Interviewer: How does a small helical binder cover a surface where hydrophobic side chains lie among charges and exposed backbone? That is the problem posed by this site on an HTH LytTR-type domain-containing protein from Runella.

Target sequence: MNTILVPGYSKNKSIQTNEIVRLEGSGNYTIFHMIDGRHFLTSKSLIYYEELLSFPFVRIHKSCLINIHYALQRKTSDFVSMMDGTEVQVSRRRKPELKKYLKCPRKPRRRPAE

Starting minibinder: SELKAFLKERLKIMKDSQKKLKKRAKKLGGDDDEEAATIAKIAKYFEDFTKEMEKQLREELAEES

The predicted pose of the binder on its target:
């Protein structure tokens, strides 16, 4: 449930999903960015992994699927900082979904009309 | 609330990842191994961020009470 098999690994390597920081699409390949700073390439597309992985994996850009547990905070409404030091642009369509989990810079408002 | 539940789960994940990274660095031989030093540095980064997440969770809890 919290593991996936990585296609193309000849030694049947399974990967724990909570060790994945983010997935980066590169043409027909996907780059896995891991919590220990390593990355590796697989021969499946980002869409393949998006269909395989559910929450907490969220697609925030056409070429980026993030593990939202490793998203630090939103730097702006358009960018999310990740634990691996990367800033990832958030596509316009994906902003409302992220707002549920990540603080967005906003004016403080205490007493609006109810 | 959904946000509070998410923050609690993220905090747990960060602590678990910190433990994994520390254990992995120790198993690799620690101080003289370049890979182990890199992983230990990442584990320290997780620890620092975990403190920030604890602060955020405390603030969220205070706002609802």
């Amino acid at each position: 449930m919290n593991t996936i098999l990585v296609p193309g690994y000849s030694k049947n390597k399974s990967i724990q999903t909570n060790e994945i920081v983010r997935l980066e699409g590169s043409g027909n390949y996907t780059i896995f960015h891991m919590i220990d700073g390593r990355h590796f390439l697989t021969s499946k597309s980002l869409i393949y992994y998006e269909e395989l992985l559910s929450f907490p994996f969220v697609r925030i850009h056409k070429s980026c699927l993030i593990n939202i547990h490793y998203a630090l905070q939103r730097k702006t409404s358009d960018f999310v900082s990740m634990m691996d030091g990367t800033e990832v642009q958030v596509s316009r369509r994906r902003k409302p979904e992220l707002k549920k989990y990540l603080k967005c810079p906003r004016k403080p408002r205490r007493r609006p009309a109810e | 609330s959904e946000l509070k539940a998410f923050l609690k789960e993220r905090l747990k994940i960060m602590k678990d990842s910190q433990k994994k990274l520390k254990k992995r660095a120790k198993k690799l031989g620690g101080d003289d191994d370049e890979e182990a030093a890199t992983i230990a540095k990442i584990a320290k980064y997780f620890e620092d961020f975990t403190k920030e997440m604890e602060k955020q969770l405390r603030e969220e809890l205070a706002e609802e009470s």

Designer: It has to cover the greasy groups without leaving polar ones short of partners. Every structure and binding outcome here is computed, with nothing measured.

Interviewer: The first candidate is M14P+I42N. Met14, on the binder's first helix, touches target Tyr70 and Met83, while Ile42, on its second, touches target Asp36. What happens?

Designer: Predicted binding is about the same, so the starting design remains the current lead. The binder shifts, Pro14 grazes target His69 and Tyr70, and Asn42 hydrogen-bonds to the target's Ile35 backbone, perhaps offsetting lost packing.

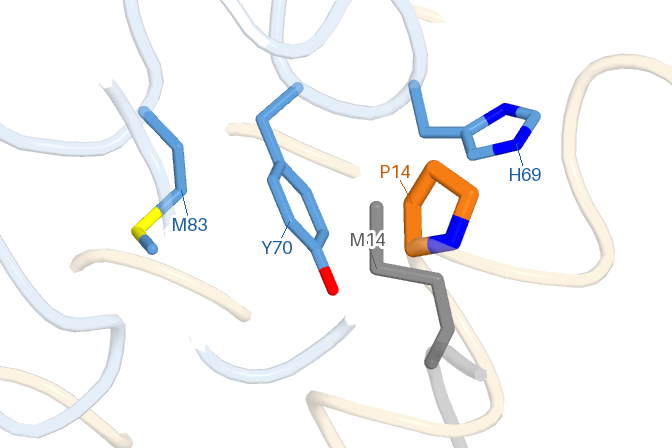
M14P beside target His69, Tyr70 and Met83, with the old side chain gray, the new one orange and target residues blue. Throughout, dashed lines are the polar contacts of just the one model drawn; the text counts only contacts that most of the models share.

Interviewer: And R10V+I39K? Arg10 touches target His69 and hydrogen-bonds to the Ala71 backbone, while Ile39 meets target Asp36.

Designer: The pair is predicted to impair binding severely, leaving no reliable placement. Valine's side chain cannot donate a hydrogen bond, a plausible cause, though Lys39 may contribute.

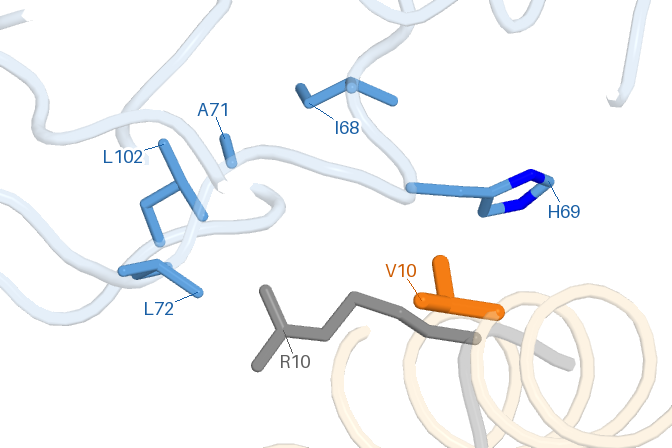
R10V overlaid on the earlier pose, near target His69 and Ala71.

Interviewer: What about E2S+L21P? Glu2 hydrogen-bonds to target Tyr101, and Leu21 rests against target Ile35 and Asp36.

Designer: This is expected to be a far weaker binder, with no trustworthy pose. Proline lacks the backbone hydrogen that helices use and may distort the first helix, but its effect is not isolated.

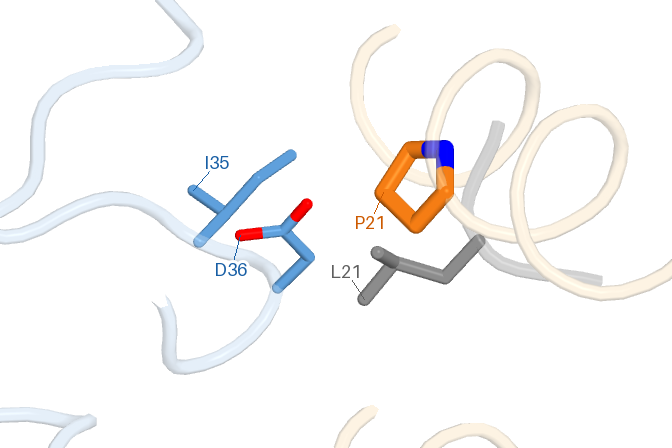
L21P overlaid on the earlier pose, near target Ile35 and Asp36.

Interviewer: In M14P+F46V, both old residues touch target Tyr70 and Met83, and Phe46 also reaches target Ile35. How does that fare?

Designer: The modelled interface improves, making this the current lead. Pro14 and Val46 both contact target Met83. The binder shifts, moving its Phe6 from target Phe55, Ile68 and His69 to Cys104 and Pro105. Smaller side chains may permit this new seating, though neither mutation earns the credit alone.

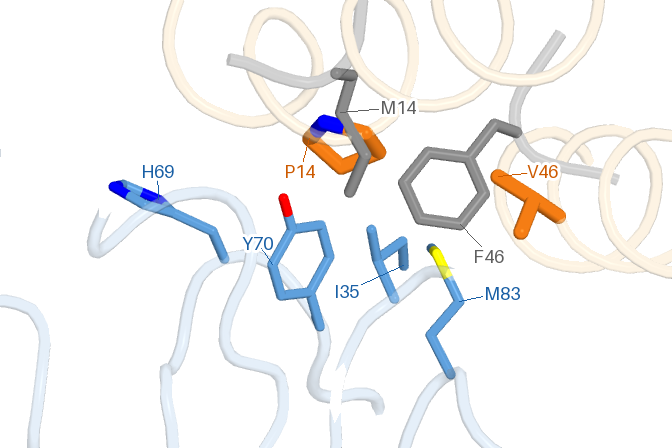
M14P+F46V beside target Ile35, His69, Tyr70 and Met83.

Interviewer: On that new background, what does I13Q+I42N do? Ile13 touches target Asn18, His69 and Tyr70, and Ile42 still meets target Asp36.

Designer: It is computed to be unfavorable and is dropped. Gln13 keeps target His69 and Tyr70 but loses Asn18, while Asn42 touches Asp36 without a hydrogen bond. Polar glutamine may suit those rings less well than isoleucine.

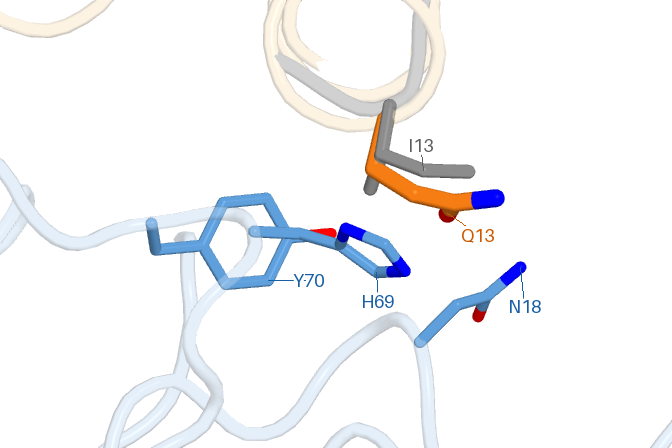
I13Q beside target Asn18, His69 and Tyr70.

Interviewer: Y45K+V46L changes two residues that lie against target Met83. What follows?

Designer: Predicted binding holds level, and the current lead stays. Lys45 has no stable contact, Leu46 keeps target Met83, and binder Lys20 gains a salt bridge to target Glu19. The Tyr45 ring seems dispensable in this combination.

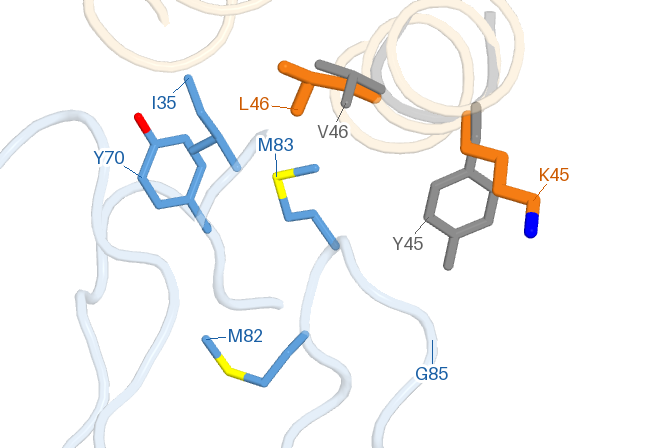
Y45K+V46L near target Ile35, Tyr70 and Met83.

Interviewer: And E52D+L61Y, where Glu52 touches target Leu72 and Leu61 touches target Cys104?

Designer: That candidate is far inferior by the score and has no dependable pose. Aspartate shortens the reach and tyrosine adds bulk, but there are no new contacts to show which matters.

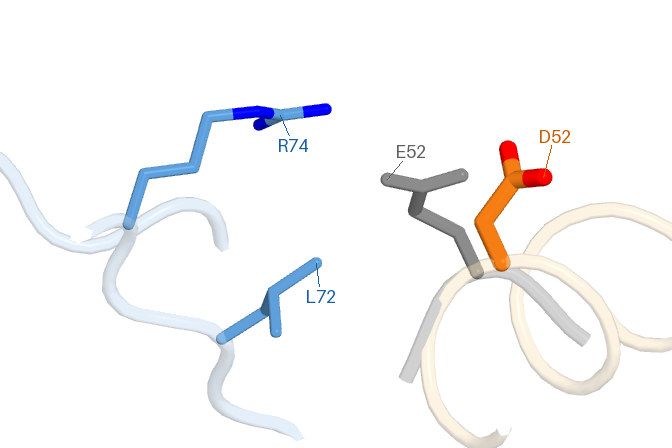
E52D overlaid on the earlier pose, near target Leu72 and Arg74.

Interviewer: Consider R10L+E63W. Arg10 hydrogen-bonds to the target backbone at Ile68 and Ala71, and Glu63 forms a salt bridge with target Lys75.

Designer: The pair is predicted to impair binding greatly, and no convincing arrangement emerges. Leucine cannot supply those hydrogen bonds, nor tryptophan the charge, so either loss could be responsible.

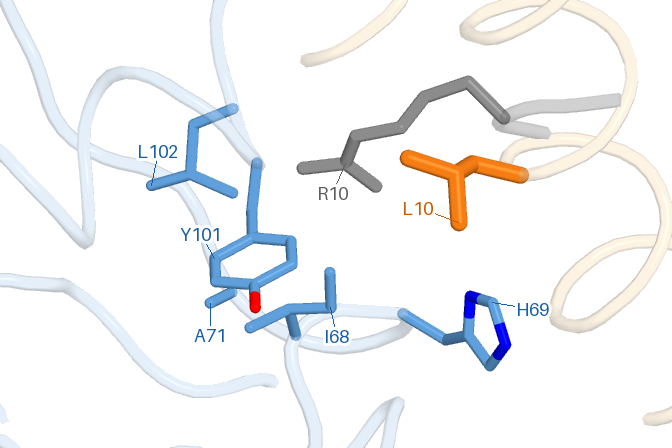
R10L overlaid on the earlier pose, near target Ile68 and Ala71.

Interviewer: What of E2M+F6D? Glu2 now touches target Pro108, while Phe6 lies against target Lys103, Cys104 and Pro105.

Designer: The modelled interface deteriorates sharply. The binder moves, and neither new residue holds a contact. Small, charged aspartate is probably a poor substitute for a broad hydrophobic ring.

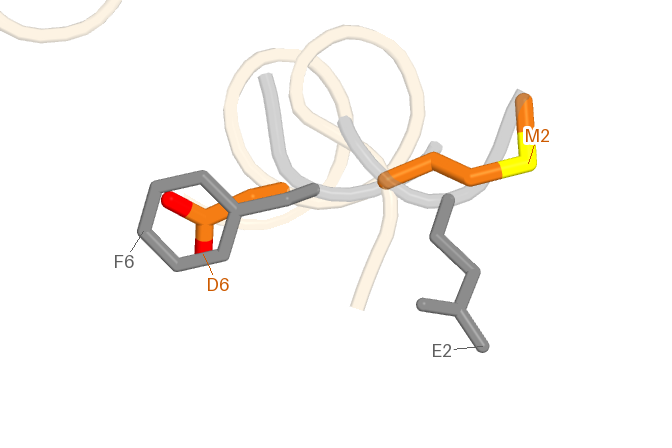
E2M+F6D with the old binder overlaid on the new pose, and no target residue near enough to draw.

Interviewer: How about F6Y+V46I, with Phe6 on that same stretch and Val46 against target Met83?

Designer: It is expected to be a weaker binder. Both positions keep their partners, and Tyr6 adds a hydrogen bond to the target's Lys103 backbone. However, binder Arg10 loses its bond to target Ile68, so losses elsewhere may outweigh the local gain.

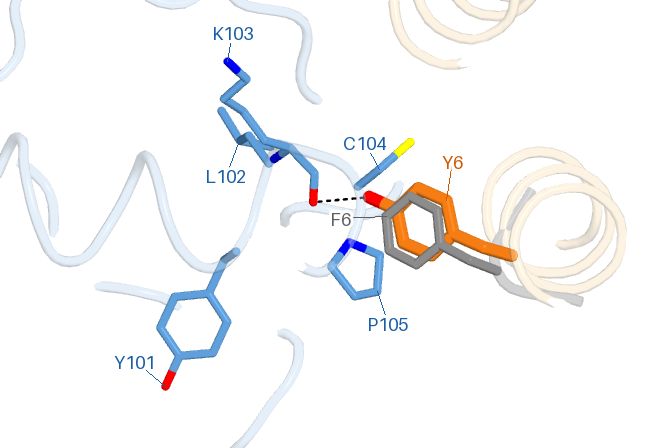
F6Y beside target Lys103, Cys104 and Pro105.

Interviewer: And E2L+V46F, replacing Glu2 at target Pro108 and Val46 at target Met83?

Designer: This is computed to be highly unfavorable, with the binder's position unresolved. Phenylalanine fits at 46 in the starting design but may crowd the shifted arrangement. Leu2 could also contribute.

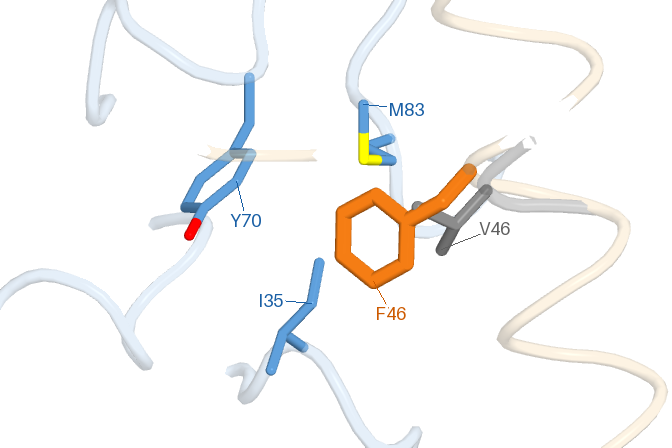
V46F overlaid on the earlier pose, near target Ile35, Tyr70 and Met83.

Interviewer: In L7Y+I42N, Leu7 has no lasting target contact and Ile42 touches target Asp36. What is the result?

Designer: The pair is predicted to improve binding, and both mutations join the current lead. Asn42 hydrogen-bonds to the target's Asp36 backbone. Tyr7 has no stable target contact, but binder Leu3 gains target Cys104 and binder Phe6 gains target Leu102. An amide plausibly suits exposed backbone, yet the earlier I42N pairs bring no gain, so context or Tyr7 may matter.

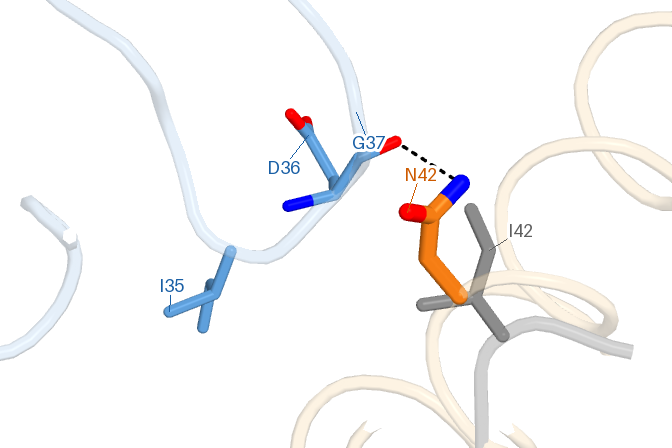
I42N beside target Ile35, Asp36 and Gly37.

Interviewer: What about N42L+E63Y? Asn42 has that backbone bond, and Glu63 pairs with target Lys75.

Designer: The modelled interface deteriorates badly. Leu42 touches target Asp36, Gly37 and Asp84 without the hydrogen bond, and Tyr63 finds no steady partner. Extra packing apparently cannot replace the polar interactions.

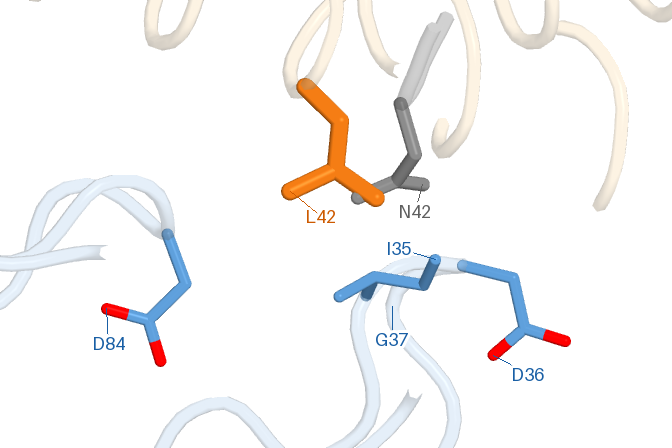
N42L beside target Asp36, Gly37 and Asp84.

Interviewer: And E2D+K20L? Glu2 now forms a salt bridge with target Lys107, while Lys20 only brushes target Gln16.

Designer: Expected binding hardly changes, so neither is kept. Asp2 loses the bridge and grazes target Cys104, while Leu20 contacts target Glu19. That bridge may be worth little, or the new contact may compensate.

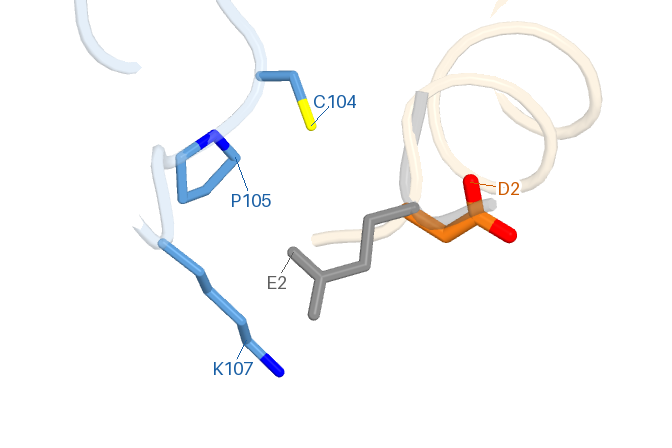
E2D near target Cys104, Pro105 and Lys107.

Interviewer: K20E+F49D changes the same lysine along with Phe49, which sits among target Tyr70, Ala71, Leu72 and Met83. How does it compare?

Designer: It is expected to be a much weaker binder, lacking any credible pose. Burying aspartate in that hydrophobic patch is probably costly, and Glu20 might also repel target Glu19.

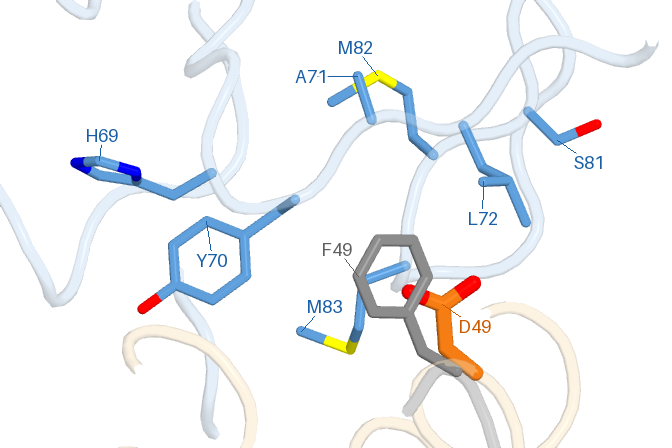
F49D overlaid on the earlier pose, near target Tyr70, Ala71, Leu72 and Met83.

Interviewer: What does P14L+M53V do, given that Pro14 touches target Tyr70 and Met53 touches target Leu72?

Designer: It roughly ties by the score, leaving the current lead in place. Leu14 keeps target Tyr70, while the shorter Val53 scarcely reaches target Leu72. Proline itself seems unnecessary at 14.

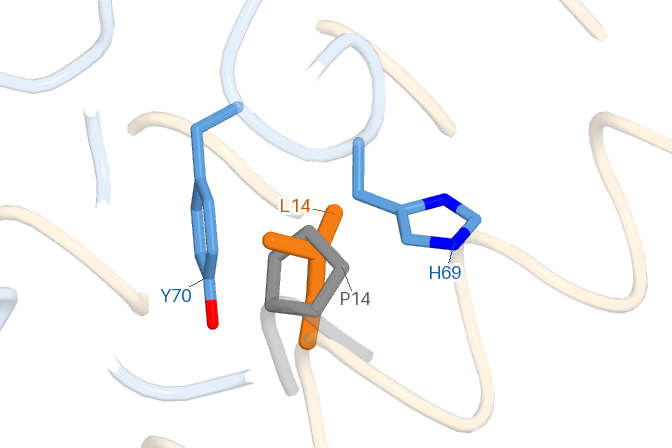
P14L beside target His69 and Tyr70.

Interviewer: Take E2A+Q56V. Glu2 pairs with target Lys107, and Gln56 touches target Leu72 while hydrogen-bonding to the Gln73 backbone.

Designer: This is computed to be strongly unfavorable. Ala2 just brushes target Cys104, and Val56 touches target Leu72 and Arg74 without the hydrogen bond. Since the E2D candidate tolerates losing the salt bridge, Q56V is the likelier cause.

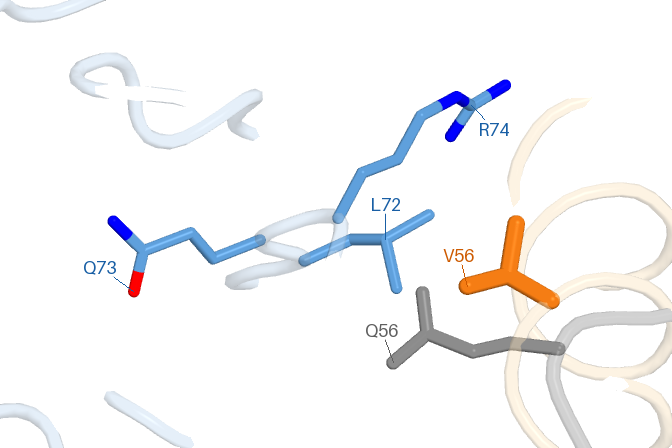
Q56V beside target Leu72, Gln73 and Arg74.

Interviewer: And F6E+F49V? Phe6 meets target Leu102, Lys103 and Cys104, and Phe49 covers target Tyr70, Ala71, Leu72 and Met83.

Designer: Together they are predicted to impair binding heavily. The pose shifts, Glu6 forms a salt bridge with target Arg106, and Val49 retains only target Leu72 and Met83. The new charge pair apparently cannot make up for the missing rings.

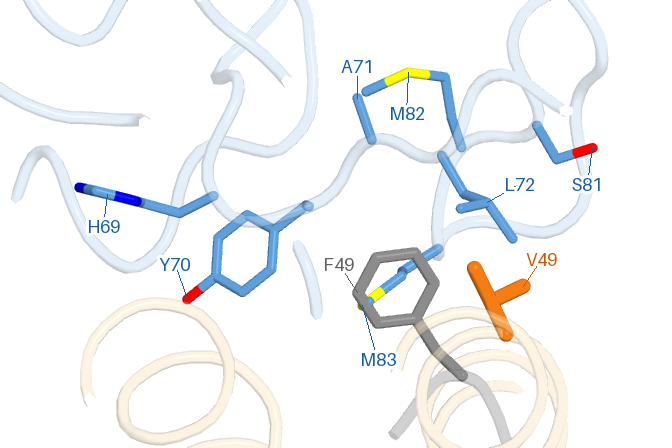
F49V near target Tyr70, Ala71, Leu72 and Met83.

Interviewer: How about P14V+K20R, with Pro14 against target Tyr70 and Lys20 grazing target Gln16?

Designer: It is far inferior by the score. Val14 keeps target Tyr70, and Arg20 gains a hydrogen bond to the target's Asn18 backbone and a salt bridge with its Glu19. Binder Phe6 loses target Lys103 and binder Ile13 loses target Asn18, but the contacts do not explain so large a drop.

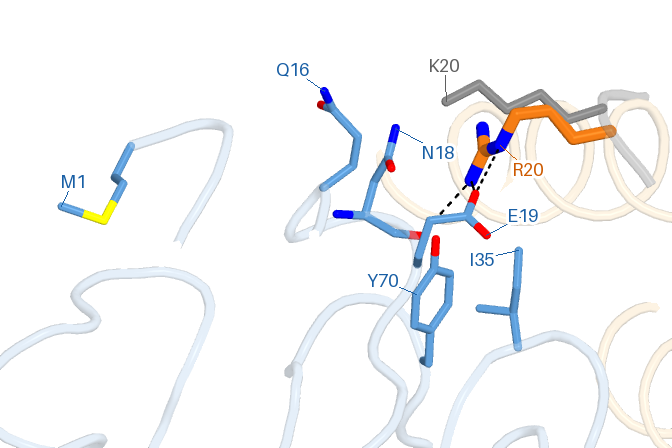
K20R near target Gln16, Asn18 and Glu19.

Interviewer: Which design is best overall?

Designer: The one carrying L7Y+M14P+I42N+F46V. It is expected to be a far stronger binder than the start, and its interface is predicted with confidence.

Final sequence: SELKAFYKERLKIPKDSQKKLKKRAKKLGGDDDEEAATIAKNAKYVEDFTKEMEKQLREELAEES

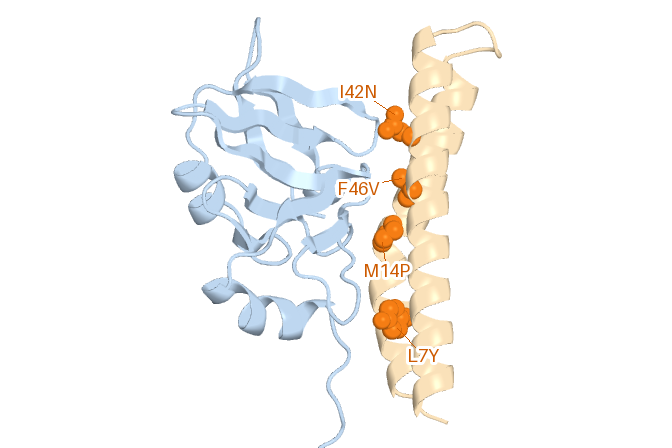
The final complex, with the target pale blue, the binder pale orange and side chains that differ from the start as orange spheres.

Interviewer: So what does this target want from a binder?

Designer: The predictions favor hydrophobic cover bordered by hydrogen bonds to the target's backbone. Binder Phe49 spans target Tyr70, Leu72 and Met83, with a modest aliphatic residue at 46 beside it. Binder Ile13 and Leu21 extend the packing, and binder Phe6 covers target Leu102 to Cys104. The backbone bonds come from binder Arg10 to target Ile68 and Ala71, binder Asn42 to target Asp36, and binder Gln56 to target Gln73. An acid at binder position 63 pairs with target Lys75.

Because the mutations come in pairs, individual roles remain inferences. Still, the predictions argue against acids replacing the binder's Phe6 or Phe49, aliphatic residues at 10 or 56, leucine at 42, proline at 21, and restoring phenylalanine at 46. Added contacts alone do not ensure better predicted binding.